Q: How does the starting design sit on this target, an acetyltransferase-like isoleucine patch superfamily enzyme from Chitinophaga ginsengisoli?

Target: MVANTKRAMEITDRINRLTFNDADEIRALFSELICKSVDKNFLLLPPFYTAGGDEIRVGRNVFINQNCTLYDLGGLDIGDDVMIGPNVSIITTGHPLDPSPRRAVTIGRPIVIEKNVWIAASTTIIGGDDRSKLSCSYRRCGHQGRSRECACWWKSRACYS

Starting binder: NAQLRRDVQLQADMARRMKREIMAELRAMGEEGREEAREVRREFRIMMGTLRTMARALGMSLN

Backbone model:
Amino acid sequence: MVANTKRAMEITDRINRLTFNDADEIRALFSELICKSVDKNFLLLPPFYTAGGDEIRVGRNVFINQNCTLYDLGGLDIGDDVMIGPNVSIITTGHPLDPSPRRAVTIGRPIVIEKNVWIAASTTIIGGDDRSKLSCSYRRCGHQGRSRECACWWKSRACYS
Amino acid sequence: NAQLRRDVQLQADMARRMKREIMAELRAMGEEGREEAREVRREFRIMMGTLRTMARALGMSLN
């Protein structure tokens, strides 16, 4: 845990000193961070933050805008053709509201972002309160009064074959 | 860098496609989709603003 966090912080520190003009270097560093190659069309704008990075899986043609935090301890799958807006937080570690199995589990539940999903700016997605993967859903942003940190994302109807 | 220009153009094309598809779904919802349609337009402008800034720095125009 601590050693992997330290590794991740060192890699993200290097990413976060670069700009989008260094896209090849950013892809190489991000591939090192997640322990798996990203495709050539992967594009990430720094800064980027994560807990470990090695539980992130990324499909083809993914775009991650600046200032995103992806805490991946529970597993995070990002599908093909996903666009993530700026200032998005995805946190896979959750605490179940059901108390009965809590002590046996420190593992969060995986979050799956399906292909062709657009996650709006400043969205926060938290796993663990529902063991289902994040599916194709349509959500309004910003009109429940207040609330919150609005969790907004969209998925096109043509996102599947 | 030719690859980076292609990446920026690809993301712009994807953003336009997804905006078009989402807007069609929201229009089919009628009145209930209007507020969300405004939000999608705002998010599209944010995304395209980012991509145009990148394109300008790369000496390209987005199609």

A: The structures and binding effects here all come from computation, not measurement. The 63-residue minibinder lays two helices across the target's strands and loops. Binder Leu4, Met54 and Leu58 gather around target Phe20, while binder Met18 and Met47 cover target Met83 and Trp118. Salt bridges join binder Asp7 to target Arg27 and binder Glu25 to target Arg157. Each trial mutates the reference, meaning the best binder so far.

Q: What comes of p.Glu21Gln, p.Glu25Lys and p.Glu43Arg together?

A: Binder Glu21 has no steady contact, Glu25 pairs with target Arg157, and Glu43 touches target Ala120 and hydrogen-bonds to the Ala121 backbone. Predicted binding is far weaker, with no reliable placement of the binder. Lysine facing arginine could turn attraction into repulsion, though no mutation is isolated.

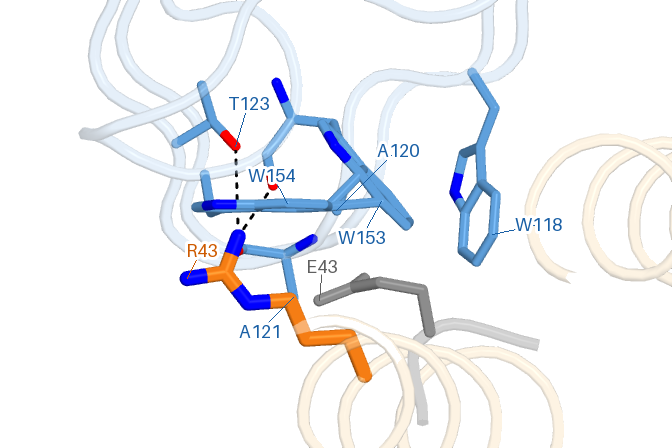
Binder p.Glu43Arg near target Ala120 and Ala121, with the old side chain gray, the new one orange and target residues blue. Here and below, any dashes link polar atoms that lie close in one sampled model; the description keeps to bonds found in a majority of the models.

Q: What about p.Val40Thr?

A: Binder Val40, on the second helix, makes no lasting target contact. The design ranks about the same. Threonine is similar in size and only grazes target Trp154, so probably little changes.

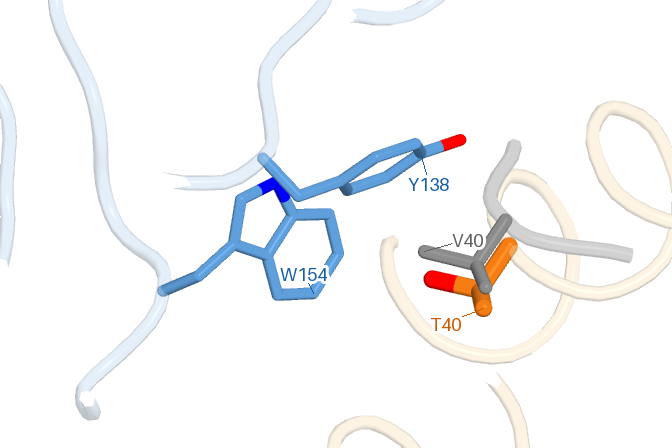
Binder p.Val40Thr with target Tyr138 and Trp154.

Q: And p.Val40Thr alongside p.Met18Phe and p.Ala24Gly?

A: Of these binder residues, only Met18 is engaged, against target Met83, Asn116, Val117 and Trp118. Predicted affinity is about unchanged. The binder shifts, but Phe18 keeps the same partners, suggesting room for another hydrophobic side chain.

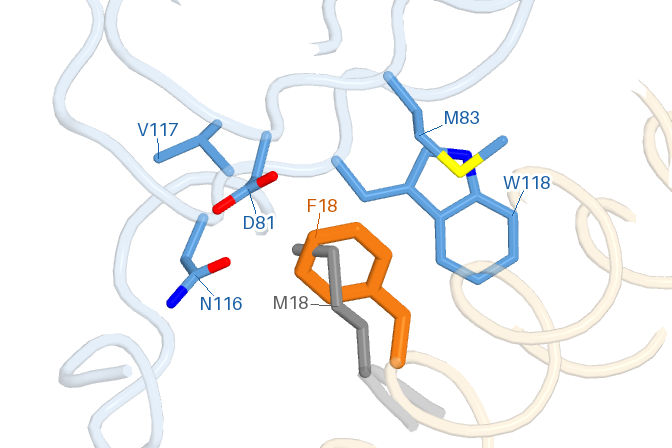
Binder p.Met18Phe with target Met83, Asn116, Val117 and Trp118.

Q: What does p.Phe44Ser do?

A: Binder Phe44 rests against target Trp118. Predicted binding holds roughly level. Serine hardly reaches the tryptophan, so that aromatic contact seems dispensable.

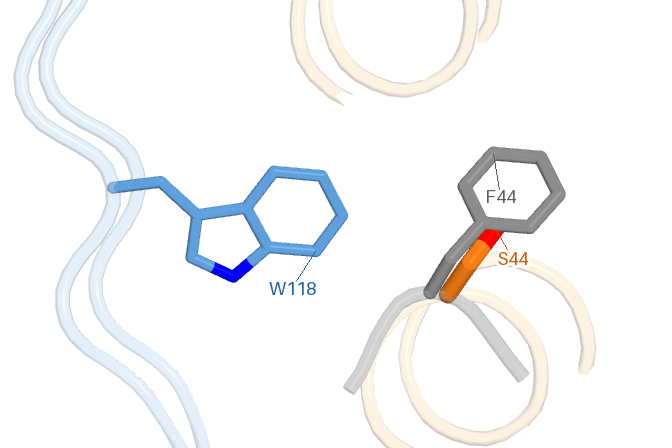
Binder p.Phe44Ser with target Trp118.

Q: How does p.Glu43Ile fare?

A: Binder Glu43 lies against target Ala120 and bonds to the Ala121 backbone. The mutation is predicted to impair binding, and the binder's position becomes uncertain. Isoleucine cannot make that side-chain hydrogen bond, a plausible cause.

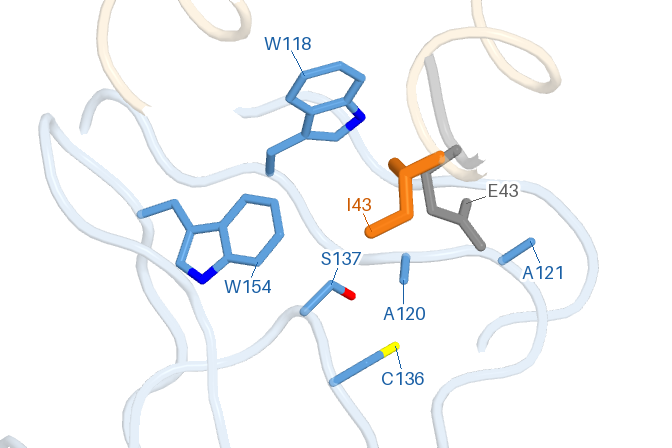
Binder p.Glu43Ile with target Trp118, Ala120 and Ala121.

Q: What follows from p.Met18Glu, p.Leu26Ile and p.Glu36Lys?

A: Binder Met18 covers the patch around target Met83 and Trp118, Leu26 has no regular partner, and Glu36 touches target Arg140. The combination ranks worse and yields no dependable pose. Burying a charge at 18 or putting lysine beside Arg140 could each be costly.

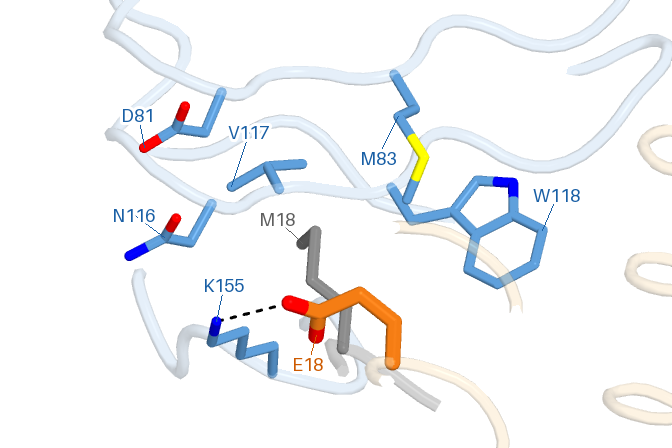
Binder p.Met18Glu with target Met83, Asn116 and Trp118.

Q: What is the effect of p.Leu4Phe?

A: Binder Leu4, early in the first helix, nestles against target Phe20, Asn21 and Ala23. Predicted affinity decreases. No clear pose emerges, but the ring may fit this spot less well than leucine.

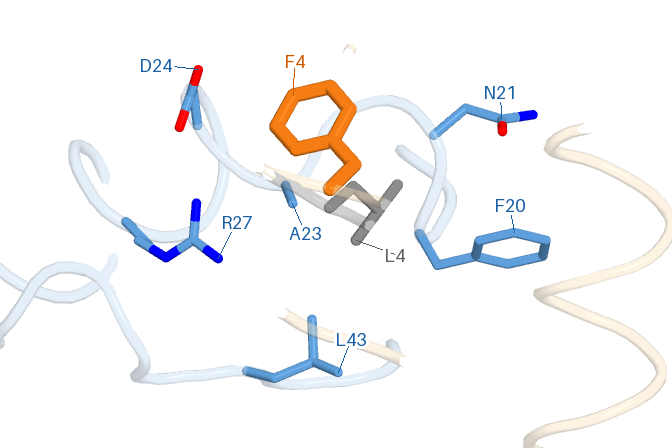
Binder p.Leu4Phe with target Phe20, Asn21 and Ala23.

Q: How about p.Leu4His, p.Arg17Ile and p.Val40Leu?

A: Binder Leu4 sits by target Phe20, Arg17 hydrogen-bonds to target Asn116, and Val40 has no steady partner. Predicted binding is weaker, and the docking is unsettled. Losing leucine's fit or arginine's bond might contribute, but the effects cannot be separated.

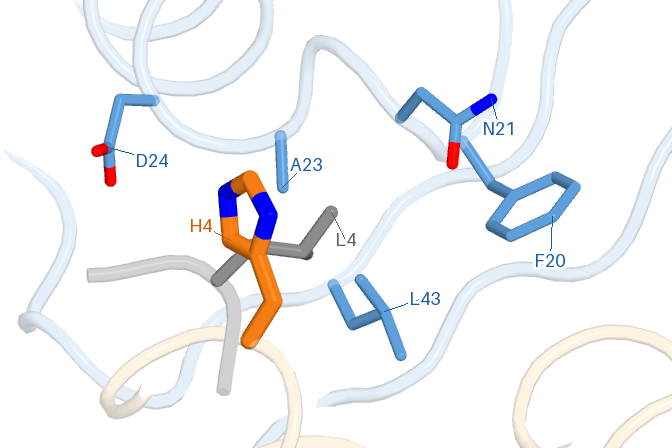
Binder p.Leu4His with target Phe20, Asn21 and Ala23.

Q: And p.Asp7Glu, p.Ala15Ile and p.Ile22Phe?

A: Binder Asp7 pairs with target Arg27, Ala15 touches target Met83, and Ile22 brushes target Trp118. This design ranks worse. All three side chains grow, so crowding is conceivable, but without a trustworthy pose the cause stays open.

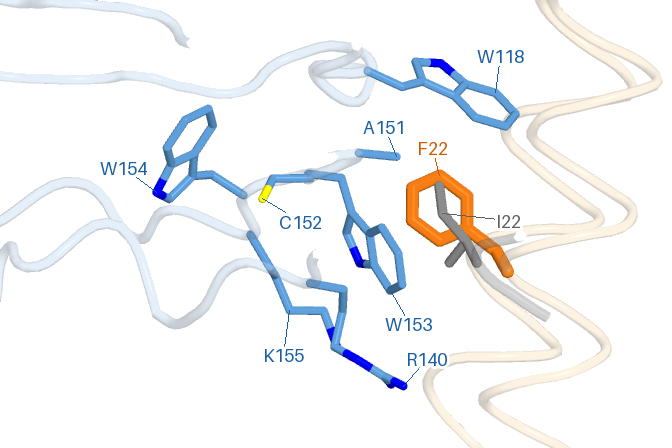
Binder p.Ile22Phe with target Trp118, Trp153 and Trp154.

Q: What if p.Leu4Phe comes with p.Arg17Asn and p.Glu25Arg?

A: Binder Leu4, Arg17 and Glu25 contact target Phe20, Asn116 and Arg157, respectively. The set is predicted to impair binding and leaves the pose in doubt. Phe4 is already unfavorable alone, and Arg25 may add repulsion from Arg157.

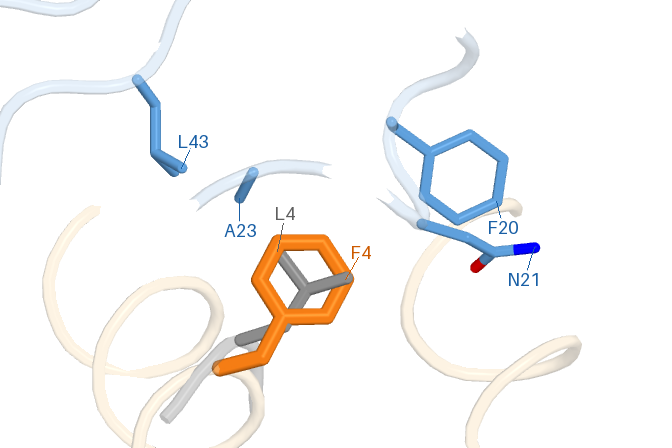
Binder p.Leu4Phe with target Phe20, Asn21, Ala23 and Leu43.

Q: What happens with p.Ala15Leu?

A: Binder Ala15, midway along the first helix, touches target Met83. Predicted affinity increases, and this becomes the reference. Leu15 reaches both Met83 and Trp118, and binder Ile22 and Val40 also settle against that tryptophan, although binder Gln3 and Arg17 each lose a hydrogen bond. Leucine probably fills spare hydrophobic space. The earlier isoleucine may have the wrong shape, or its companion mutations may have masked a benefit.

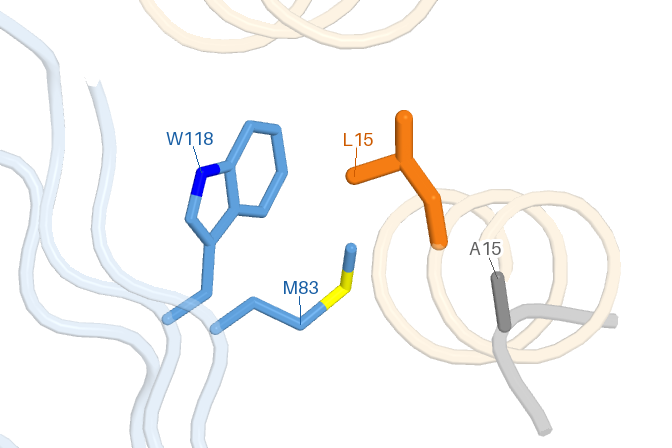
Binder p.Ala15Leu with target Met83 and Trp118.

Q: With Leu15 in place, what do p.Asp7His, p.Ala28Pro and p.Leu51Lys do?

A: Binder Asp7 bridges to target Arg27, Ala28 has no steady contact, and Leu51 skims target Phe63. Predicted binding is weaker. His7 touches target Asn41 without the salt bridge, Lys51 lies against Phe63, and Pro28 finds no partner. A charge on hydrophobic surface or a proline within a helix could be responsible.

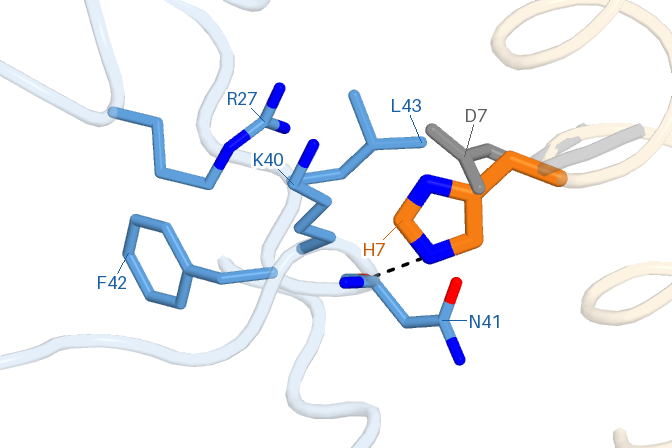
Binder p.Asp7His with target Arg27 and Asn41.

Q: How does p.Leu4Phe do on this reference?

A: Binder Leu4 still meets target Phe20, Asn21 and Ala23. The design ranks far worse. Of those partners, Phe4 keeps only Ala23, and binder Met54 loses target Leu43. Despite small contact gains elsewhere, the ring seems to disturb the cluster where both helices approach Phe20.

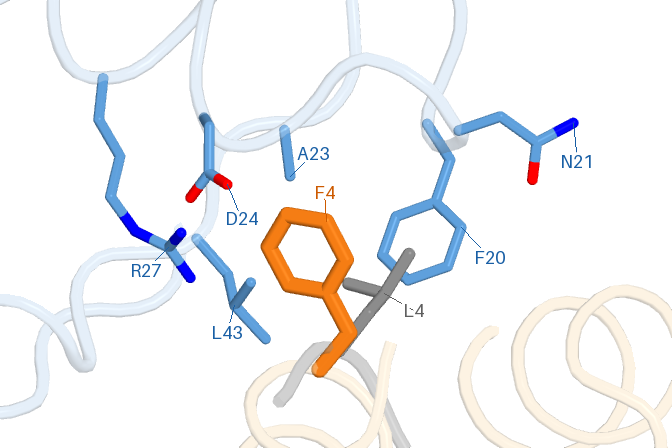
Binder p.Leu4Phe with target Phe20, Ala23 and Leu43.

Q: What about p.Leu4Ile, p.Asp7Glu and p.Glu21Met?

A: Binder Leu4 contacts target Phe20, Asn21 and Ala23, Asp7 pairs with target Arg27, and Glu21 is unengaged. Predicted affinity decreases. Glu7 preserves the salt bridge and Met21 gains no partner, while Ile4 loses Phe20. That again suggests leucine's shape matters, though the mutation is not isolated.

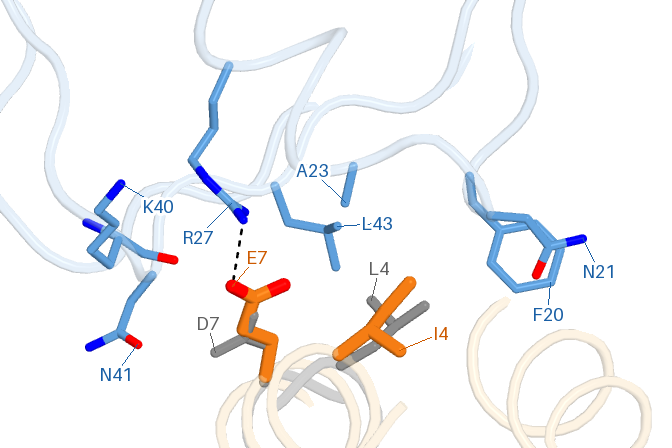
Binder p.Asp7Glu and p.Leu4Ile with target Phe20, Ala23 and Arg27.

Q: What results from p.Gln11Phe, p.Arg27Glu and p.Leu51Phe?

A: Binder Gln11 hydrogen-bonds to the target's Asn61 backbone and touches Phe63 and Met83. Binder Arg27 has no steady contact, and Leu51 grazes target Phe63. Predicted binding is far stronger, so all three mutations enter the reference. Phe11 spreads over target Asn41, Leu43, Asn61, Val62, Phe63 and Met83, and Phe51 joins it on the last two, while Glu27 stays unengaged. Burying this largely hydrophobic surface likely outweighs losses such as binder Met47's contact with target Trp118, but no single mutation can take the credit.

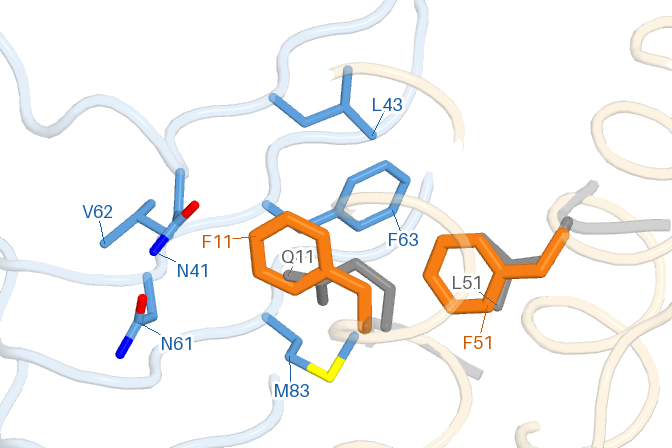
Binder p.Gln11Phe and p.Leu51Phe with target Leu43, Val62, Phe63 and Met83.

Q: What do p.Asp7Lys, p.Glu39Arg and p.Thr50Ser bring?

A: Binder Asp7 now rests against target Asn41. Binder Glu39 lightly touches target Arg140 and Trp154, and Thr50 skims target Leu45 and Asn65. The design ranks about level. Lys7 forms a salt bridge with target Asp24 and bonds to the Lys40 and Phe42 backbones, but lies near the like-charged target Arg27. Arg39 meets Trp154 and bonds to the target's Ala151 backbone, and Ser50 bonds to Asn65. Binder Gln3 loses its hydrogen bonds, so gains and losses may cancel.

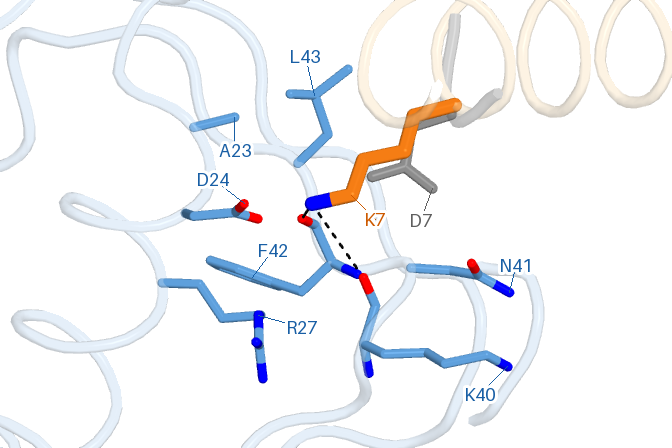
Binder p.Asp7Lys with target Asp24, Arg27, Lys40 and Phe42.

Q: And p.Glu39Arg alone?

A: Binder Glu39 sits at the fringe, by target Arg140 and Trp154. Predicted affinity hardly moves. Arg39 only brushes target Ala151 and Trp154, which may explain why reversing the charge matters so little.

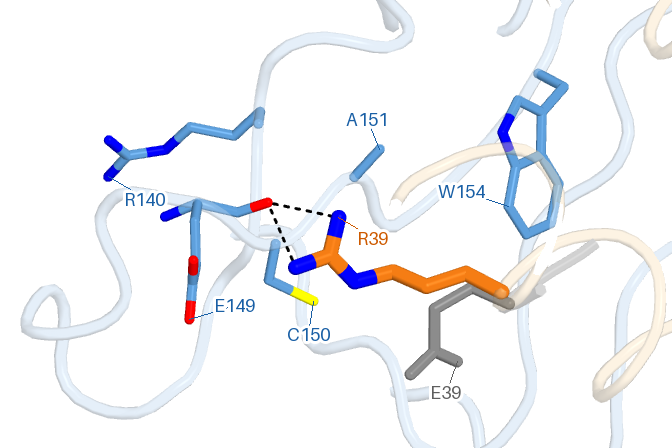
Binder p.Glu39Arg with target Arg140, Ala151 and Trp154.

Q: Which design is best overall?

A: The one carrying p.Gln11Phe, p.Ala15Leu, p.Arg27Glu and p.Leu51Phe. It ranks far better than the start, and its interface is predicted with confidence.

Final binder: NAQLRRDVQLFADMLRRMKREIMAELEAMGEEGREEAREVRREFRIMMGTFRTMARALGMSLN

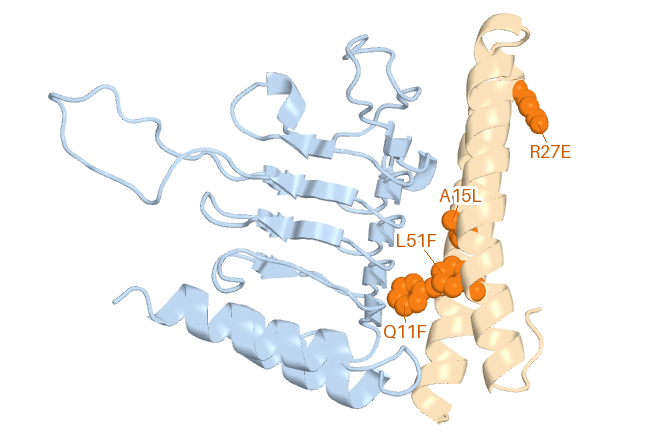
The final complex, with the target pale blue, the binder pale orange and side chains that differ from the start as orange spheres.

Q: What does this target want from a binder?

A: The predictions favor hydrophobic cover over target Phe63, Met83 and Trp118. On the binder, that means leucine at 15 and phenylalanines at 11 and 51, the latter supported only as a set with Glu27, beside Met47 and a hydrophobic residue at 18. They also favor binder Leu4 against target Phe20, with Met54 and Leu58 nearby, Glu43 bonding to the target's Ala121 backbone, and probably Glu25 opposite target Arg157.

Binder positions 39, 40 and 44 tolerate the substitutions tried singly, and extra polar contacts at the edges bring no clear predicted gain. The predictions argue against replacing Leu4, especially with phenylalanine, or Glu43. More tentatively, since the evidence comes from combinations, they disfavor charges at binder 18 and 51, proline within a helix, and positive side chains facing target Arg140 or Arg157.